# Mutating a nanobody against the toxin RelE

The target is the bacterial addiction module toxin RelE: MHYSLTIKRSALKEMQALPKADRTRLVAAIDALAENPHIGKLLKGNLSGLRRLRVGAYRVVYEINEDQVRILVLRVAHRKEVYR

The starting nanobody, numbered sequentially rather than by an antibody scheme, is: QVQLQESGGGLVQPGGSLRLSCAASGFTTDIGPMNWVRQAPGEGREWVSSILDLLGLTYYADSVKGRFTIARDNVKNTLYLLMDSLKSDDTAVYYCARSRRLRSTDLEDFDSWGQGTQVTVSS

Predicted starting complex, target first:
Amino acid sequence: MHYSLTIKRSALKEMQALPKADRTRLVAAIDALAENPHIGKLLKGNLSGLRRLRVGAYRVVYEINEDQVRILVLRVAHRKEVYR
Amino acid sequence: QVQLQESGGGLVQPGGSLRLSCAASGFTTDIGPMNWVRQAPGEGREWVSSILDLLGLTYYADSVKGRFTIARDNVKNTLYLLMDSLKSDDTAVYYCARSRRLRSTDLEDFDSWGQGTQVTVSS
Repeated sequence: MHYSLTIKRSALKEMQALPKADRTRLVAAIDALAENPHIGKLLKGNLSGLRRLRVGAYRVVYEINEDQVRILVLRVAHRKEVYR
Repeated sequence: QVQLQESGGGLVQPGGSLRLSCAASGFTTDIGPMNWVRQAPGEGREWVSSILDLLGLTYYADSVKGRFTIARDNVKNTLYLLMDSLKSDDTAVYYCARSRRLRSTDLEDFDSWGQGTQVTVSS
């Protein structure tokens, strides 16, 4: 297991706005991507190439860079707002 | 590259307190969590505490929970470990370290280490 994790600043701000219990659960779920990066659903359309991880009522949109062995978290939002 | 330098160690009696500091320089905007790890004489390294300051999250090993407090001063770019109610088995070299993971106690995930500061708890 060797993927590194980075959270885009805008996604970090989205997480900062959430209740602490939700932030804790999201951190654990996002960290688990380092061991299983492809568990999230591949997205289509204008989000092609990105993946979505479900965490309760929240969705985490992320990309995998296979060449650099890195995961970048792009968005963390409630399921009703993640595609706005 | 991140450079980390610990300070504040020393000799203290059981029940005493110390505050360790870790100055970070060369730091970029990488969000990786900051950690304290210790190594007792003749033993491997043991994770002690982590902070994800920007998310308001802190974590502690069971052996130090309730006695140690991790904190970060973002203005000074300094990580702290406040150690209370020290015991002889807290004797160790204490390192600060940065992880490439958000939540891991596995030492292979730590990619930057300080030089360490000695804490000795002895009567």

All structures and outcomes here are computed rather than measured, so every effect on binding is a prediction.

## L102Y+R103F

In the binder's CDR3 loop, Leu102 rests against target Ile7, Ile30 and Asp31, and Arg103 also touches Asp31. Both make backbone hydrogen bonds to that aspartate. Can you tell whether L102Y+R103F damages the interface?

Yes, predicted binding suffers. The variant has no reliable bound structure, so its contacts are unknown. Two aromatic rings may crowd this spot, but neither mutation can be blamed individually.

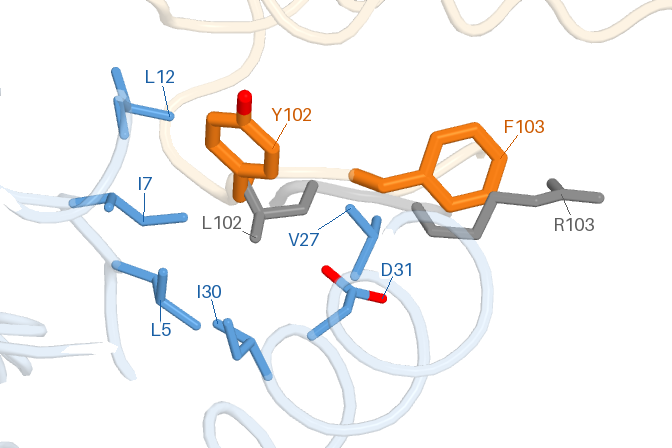
L102Y+R103F near target Ile7, Ile30 and Asp31, with old side chains in gray, new ones in orange and target residues in blue. Throughout, dashed lines are the polar contacts of just the one model drawn; the text goes by what most predictions agree on, which may be fewer bonds.

## R101T

Arg101 in CDR3 lies against target Asp31 and Ala34, hydrogen-bonds to the Asp31 backbone, and forms salt bridges with Asp31 and Glu35. Does binding survive R101T intact?

No, it is predicted to weaken, and the nanobody's placement becomes uncertain. A short, uncharged threonine probably cannot replace a long, positive side chain beside two acidic residues.

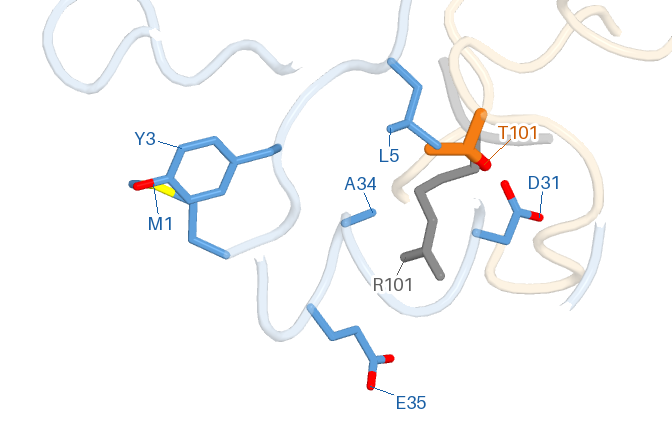
R101T beside target Asp31, Ala34 and Glu35.

## R103W+D106R

Binder Arg103 contacts target Asp31, while Asp106, further along CDR3, has no lasting partner on the target. Is R103W+D106R deleterious to binding?

Yes, the prediction is unfavorable, and no dependable complex emerges. Both variants with an aromatic residue at 103 fare worse, which hints that arginine suits the acidic surroundings, although each carries a second mutation that could be responsible.

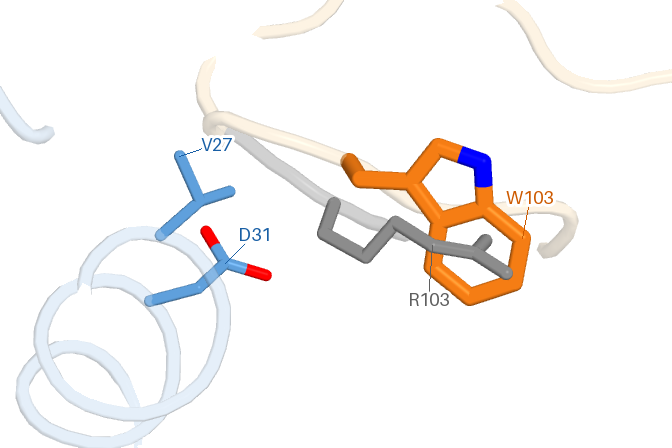
R103W with target Val27 and Asp31.

## I31R+R101Y

The binder's Ile31, in CDR1, only grazes target Leu12, whereas its Arg101 pairs with target Asp31 and Glu35. Should I31R+R101Y be avoided?

Yes, computed binding drops, with no trustworthy structure to inspect. Tyrosine, like threonine, removes the positive charge at 101. That is a plausible cause, though placing arginine near the hydrophobic target Leu12 may also cost something.

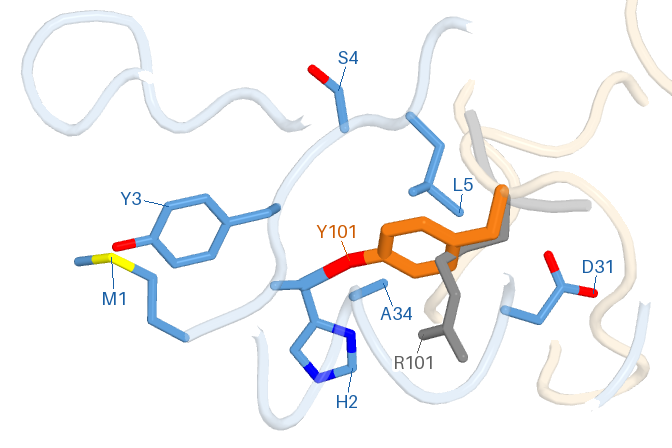
R101Y near target Tyr3, Leu5, Asp31 and Ala34.

## L55D

Leu55 in CDR2 sits against target Leu12 and Met15, and its backbone hydrogen-bonds to Arg23. Does L55D strengthen binding?

No, predicted binding stays about the same, and the starting design remains the running best. Asp55 forms a salt bridge with target Arg23, and the nanobody shifts. Binder Asp30 now reaches target Leu72, and binder Asp53 reaches Leu12 and Gln16. In exchange, binder Leu57 leaves target Lys20 and Val27, and Arg101 loses its salt bridge to target Asp31. The gains and losses appear to cancel.

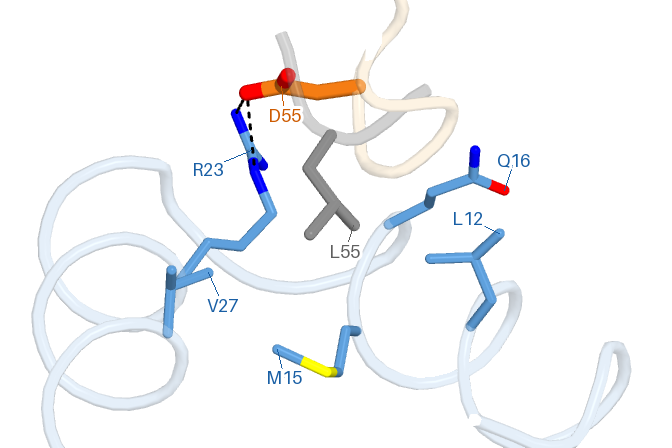
L55D among target Leu12, Met15 and Arg23.

## R101K

Binder Arg101 bridges to both target Asp31 and Glu35 while leaning on Ala34. Would you expect R101K to damage the interface?

No, it is predicted to benefit binding, and this variant becomes the running best. Lys101 still touches target Asp31 and Ala34 but keeps only the Glu35 salt bridge. Its neighbor Arg100 gains contact with target His2, a hydrogen bond to the Tyr3 backbone and its own bridge to Glu35. Binder Leu57 and Arg103 lose their packing against target Val27 and Asp31, respectively. Lysine seems to preserve the useful charge while letting Arg100 settle more closely.

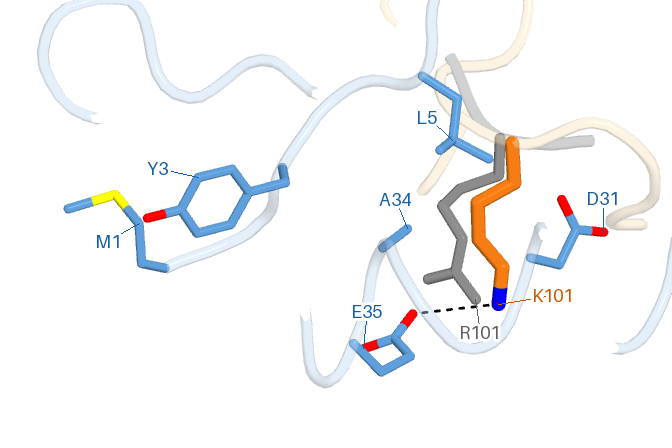
R101K beside target Tyr3, Asp31, Ala34 and Glu35.

## T28E+K101G

Thr28 in CDR1 makes no persistent contact, while the new Lys101 touches target Asp31 and Ala34 and pairs with Glu35. Does binding come through T28E+K101G intact?

No, modeled binding weakens sharply, and the complex cannot be placed reliably. Glycine removes the side chain's charge and packing and may loosen CDR3. This fits the other results at 101, although a contribution from T28E cannot be excluded.

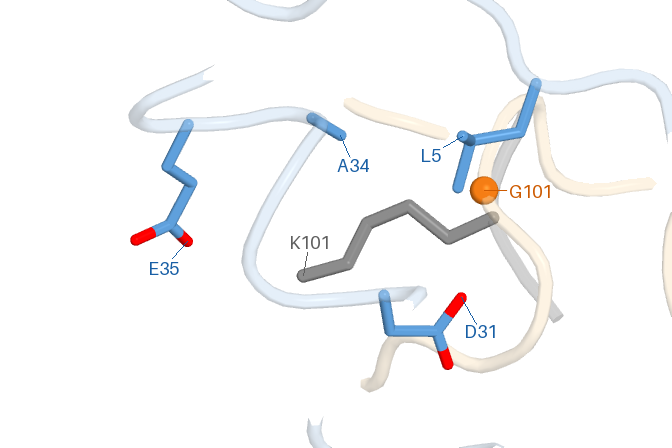
K101G with target Asp31, Ala34 and Glu35.

## L54D

In the running best, Leu54 of CDR2 touches target Leu12 and makes a backbone hydrogen bond to Gln16. Is L54D deleterious?

No, it is predicted to be neutral, and the running best is unchanged. Asp54 keeps both contacts and adds a salt bridge to target Arg9, while binder Asp30 gains one to target Arg70. New ion pairs need not improve binding, perhaps because charged groups must give up water to form them.

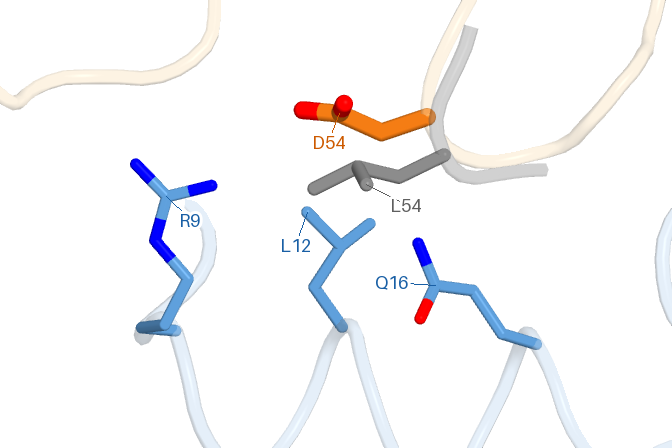
L54D beside target Arg9, Leu12 and Gln16.

## L102V+D111L

Binder Leu102 nestles among target Ile7, Val27, Ile30 and Asp31, while Asp111 in CDR3 only brushes target Ser4. Should L102V+D111L be avoided?

Yes, expected binding falls. Val102 retains the backbone hydrogen bond to target Asp31 and most of the packing, but no longer reaches Ile30. Leu111 remains marginal at target Ser4. The shorter valine probably underfills a hydrophobic patch, though the two mutations are not tested separately.

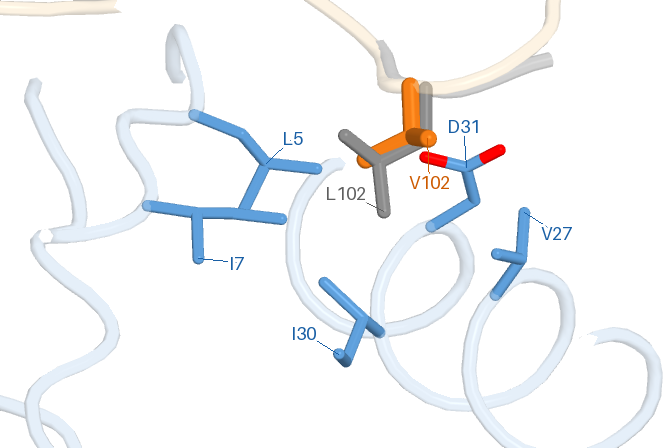
L102V among target Ile7, Val27, Ile30 and Asp31.

## L54H+R100Y

Binder Leu54 contacts target Leu12 and Gln16. Arg100 in CDR3 lies along target His2 and Ser4, hydrogen-bonds to His2 and the backbones of Tyr3 and Leu5, and pairs with Glu35. Does L54H+R100Y strengthen binding?

No, predicted binding gets much weaker. His54 keeps the leucine's contacts. Tyr100 keeps many of the arginine's and adds target Ala34, but it loses the Tyr3 bond and trades the Glu35 salt bridge for a hydrogen bond. Those losses are the likelier explanation, although His54 may share the blame.

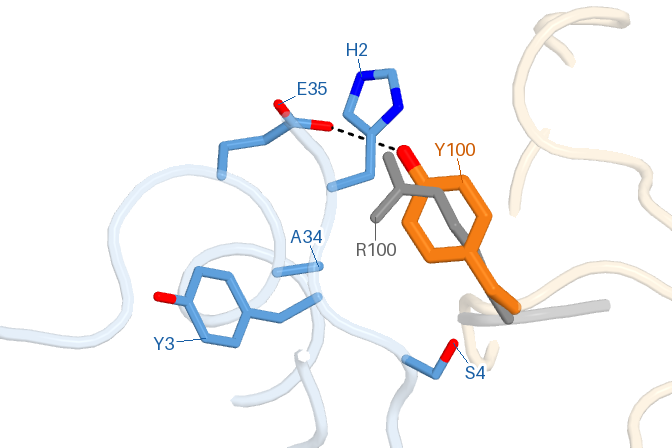
R100Y near target His2, Tyr3, Ser4 and Glu35.

## L57W

Leu57 in CDR2 now touches only target Lys20. Can you say whether L57W damages the interface?

No, computed binding improves, and L57W joins R101K in the running best. Trp57 lies against target Arg23 and Val27, where its broad ring plausibly covers more nonpolar surface than leucine can. Binder Leu54, Leu55 and Arg98 gain contacts with target Arg9, Gln16 and Leu5, respectively. Some others disappear, including that of binder Leu52 with target Val27 and of binder Leu102 with target Ile7.

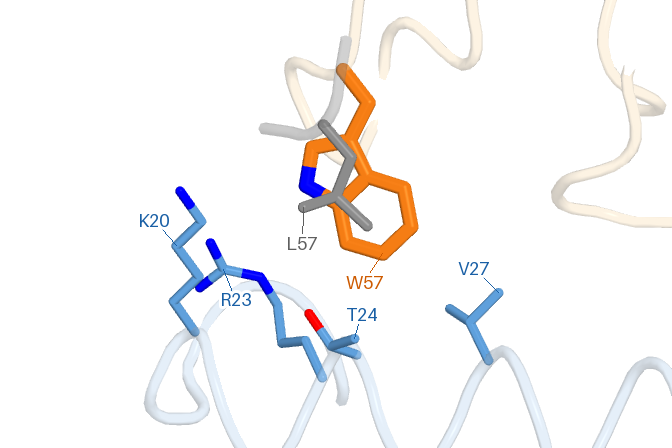
L57W beside target Lys20, Arg23 and Val27.

## G32Y+L54D

Gly32 in CDR1 has no stable target contact, and binder Leu54 now rests on target Arg9 and Leu12, with a backbone hydrogen bond to Gln16. Does binding survive G32Y+L54D intact?

Yes, and it is predicted to improve, so both mutations enter the running best. Asp54 forms a salt bridge with target Arg9, while Tyr32 only skims target Leu5 and Thr6. Binder Ile31 gains packing and a backbone-to-backbone hydrogen bond with target Ile7, and binder Asp30 meets target Leu72. Binder Leu55 leaves target Leu12 and Met15, and Arg98 loses its bond to target Leu5.

The benefit may come from CDR1 settling against the target's strand. L54D alone is neutral before Trp57 arrives, so the gain could reflect Tyr32, the changed background or their combination.

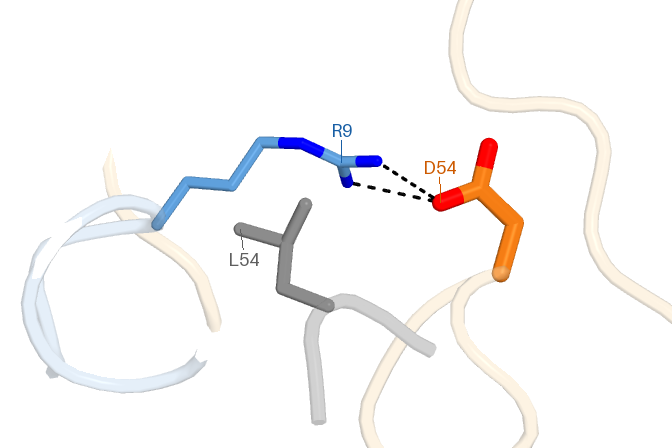
L54D beside target Arg9, with the previous binder superimposed on the new pose.

## W57L

Binder Trp57 now spans target Leu12, Met15, Gln16, Arg23 and Val27. Is W57L, which restores the original residue, deleterious?

Yes, it is predicted to be strongly deleterious. Leu57 manages only a glancing contact with target Leu12. This single mutation isolates the tryptophan's value, and suggests that leucine is too small to cover this helical surface.

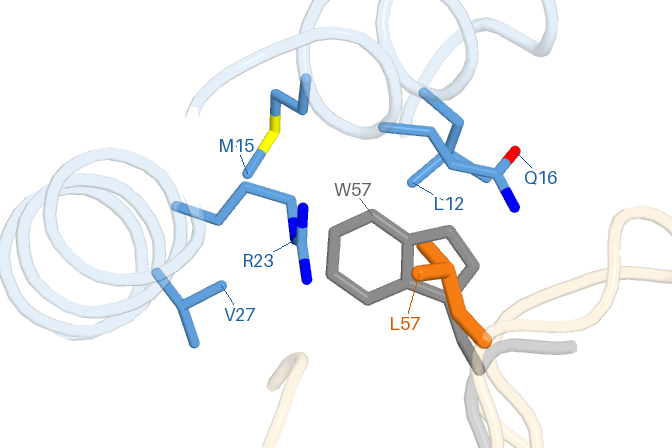
W57L among target Leu12, Met15, Gln16, Arg23 and Val27.

## D53Y

Asp53 in CDR2 sits against the hydrophobic target Leu12. Should D53Y be avoided?

Yes, modeled binding drops steeply. Tyr53 touches target Ile7 as well as Leu12, but binder Ile31 loses its packing and backbone hydrogen bond with Ile7. Binder Asp30 leaves target Leu72 and pairs with Arg9. The large ring appears to displace CDR1, gaining a local contact at the expense of more valuable ones.

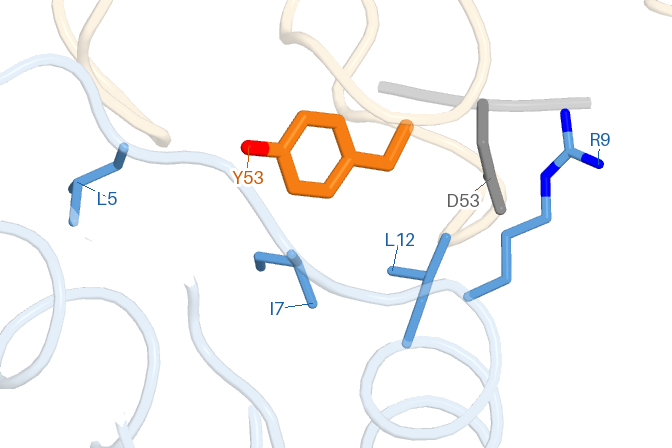
D53Y near target Ile7, Arg9 and Leu12.

## R98Y

Arg98 in CDR3 makes only faint contact with target Ser4 and Thr6. Does R98Y strengthen binding?

No, predicted binding is about the same, and the mutation is not kept. Tyr98 finds no steady partner. Binder Tyr32 gains contact with target Thr6 and a hydrogen bond to Arg70, while binder Asp111 loses its bond to target Ser4. Position 98 seems peripheral, and these indirect changes may offset one another.

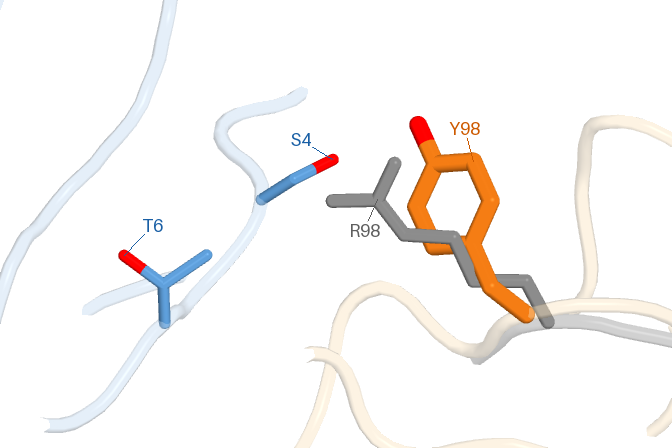
R98Y with target Ser4 and Thr6.

## L102N

Binder Leu102 fits against target Ile7 and Ile30, with its backbone bonded to Asp31. Can you tell whether L102N damages the interface?

Yes, binding is expected to suffer badly, and no reliable bound arrangement is found. Asparagine is close to leucine in size but polar, so the loss suggests that this site needs hydrophobic character.

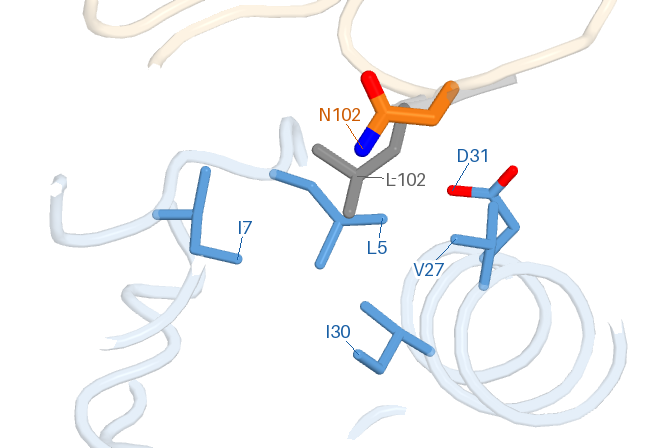
L102N near target Ile7, Ile30 and Asp31, with the variant superimposed on the earlier design's pose.

## G32Y+L54D+L57W+R101K

The best design overall carries these four mutations and is predicted, in a confidently modeled complex, to bind far better than the starting nanobody: QVQLQESGGGLVQPGGSLRLSCAASGFTTDIYPMNWVRQAPGEGREWVSSILDDLGWTYYADSVKGRFTIARDNVKNTLYLLMDSLKSDDTAVYYCARSRKLRSTDLEDFDSWGQGTQVTVSS

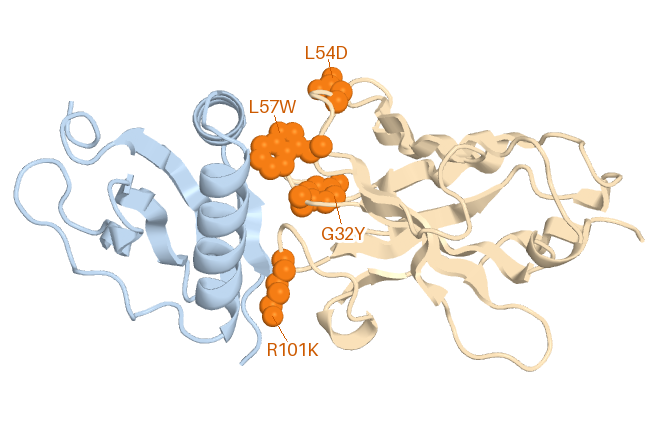
The whole final complex, with the target in pale blue, the binder in pale orange and side chains that differ from the start as orange spheres.

What, then, does RelE want from a binder? In CDR3, the predictions favor positive side chains facing target Asp31 and Glu35: arginine at 100, lysine ahead of arginine at 101 and, less certainly, arginine at 103. They also favor leucine at 102, against target Ile7 and Ile30.

In CDR2, they favor tryptophan at 57 across the target's helical surface, and a small residue such as aspartate at 53, which seems to leave room for binder Ile31 to pair with the backbone of target Ile7. Binder Asp54, facing target Arg9, is favored in the company of Tyr32 and Trp57.

The predictions argue against removing the positive charge at 100 or 101, putting a polar residue at 102, shrinking Trp57 or adding bulk at 53. Valine at 102 and aromatic residues at 102 or 103 also look unpromising, though that evidence comes only from paired mutations.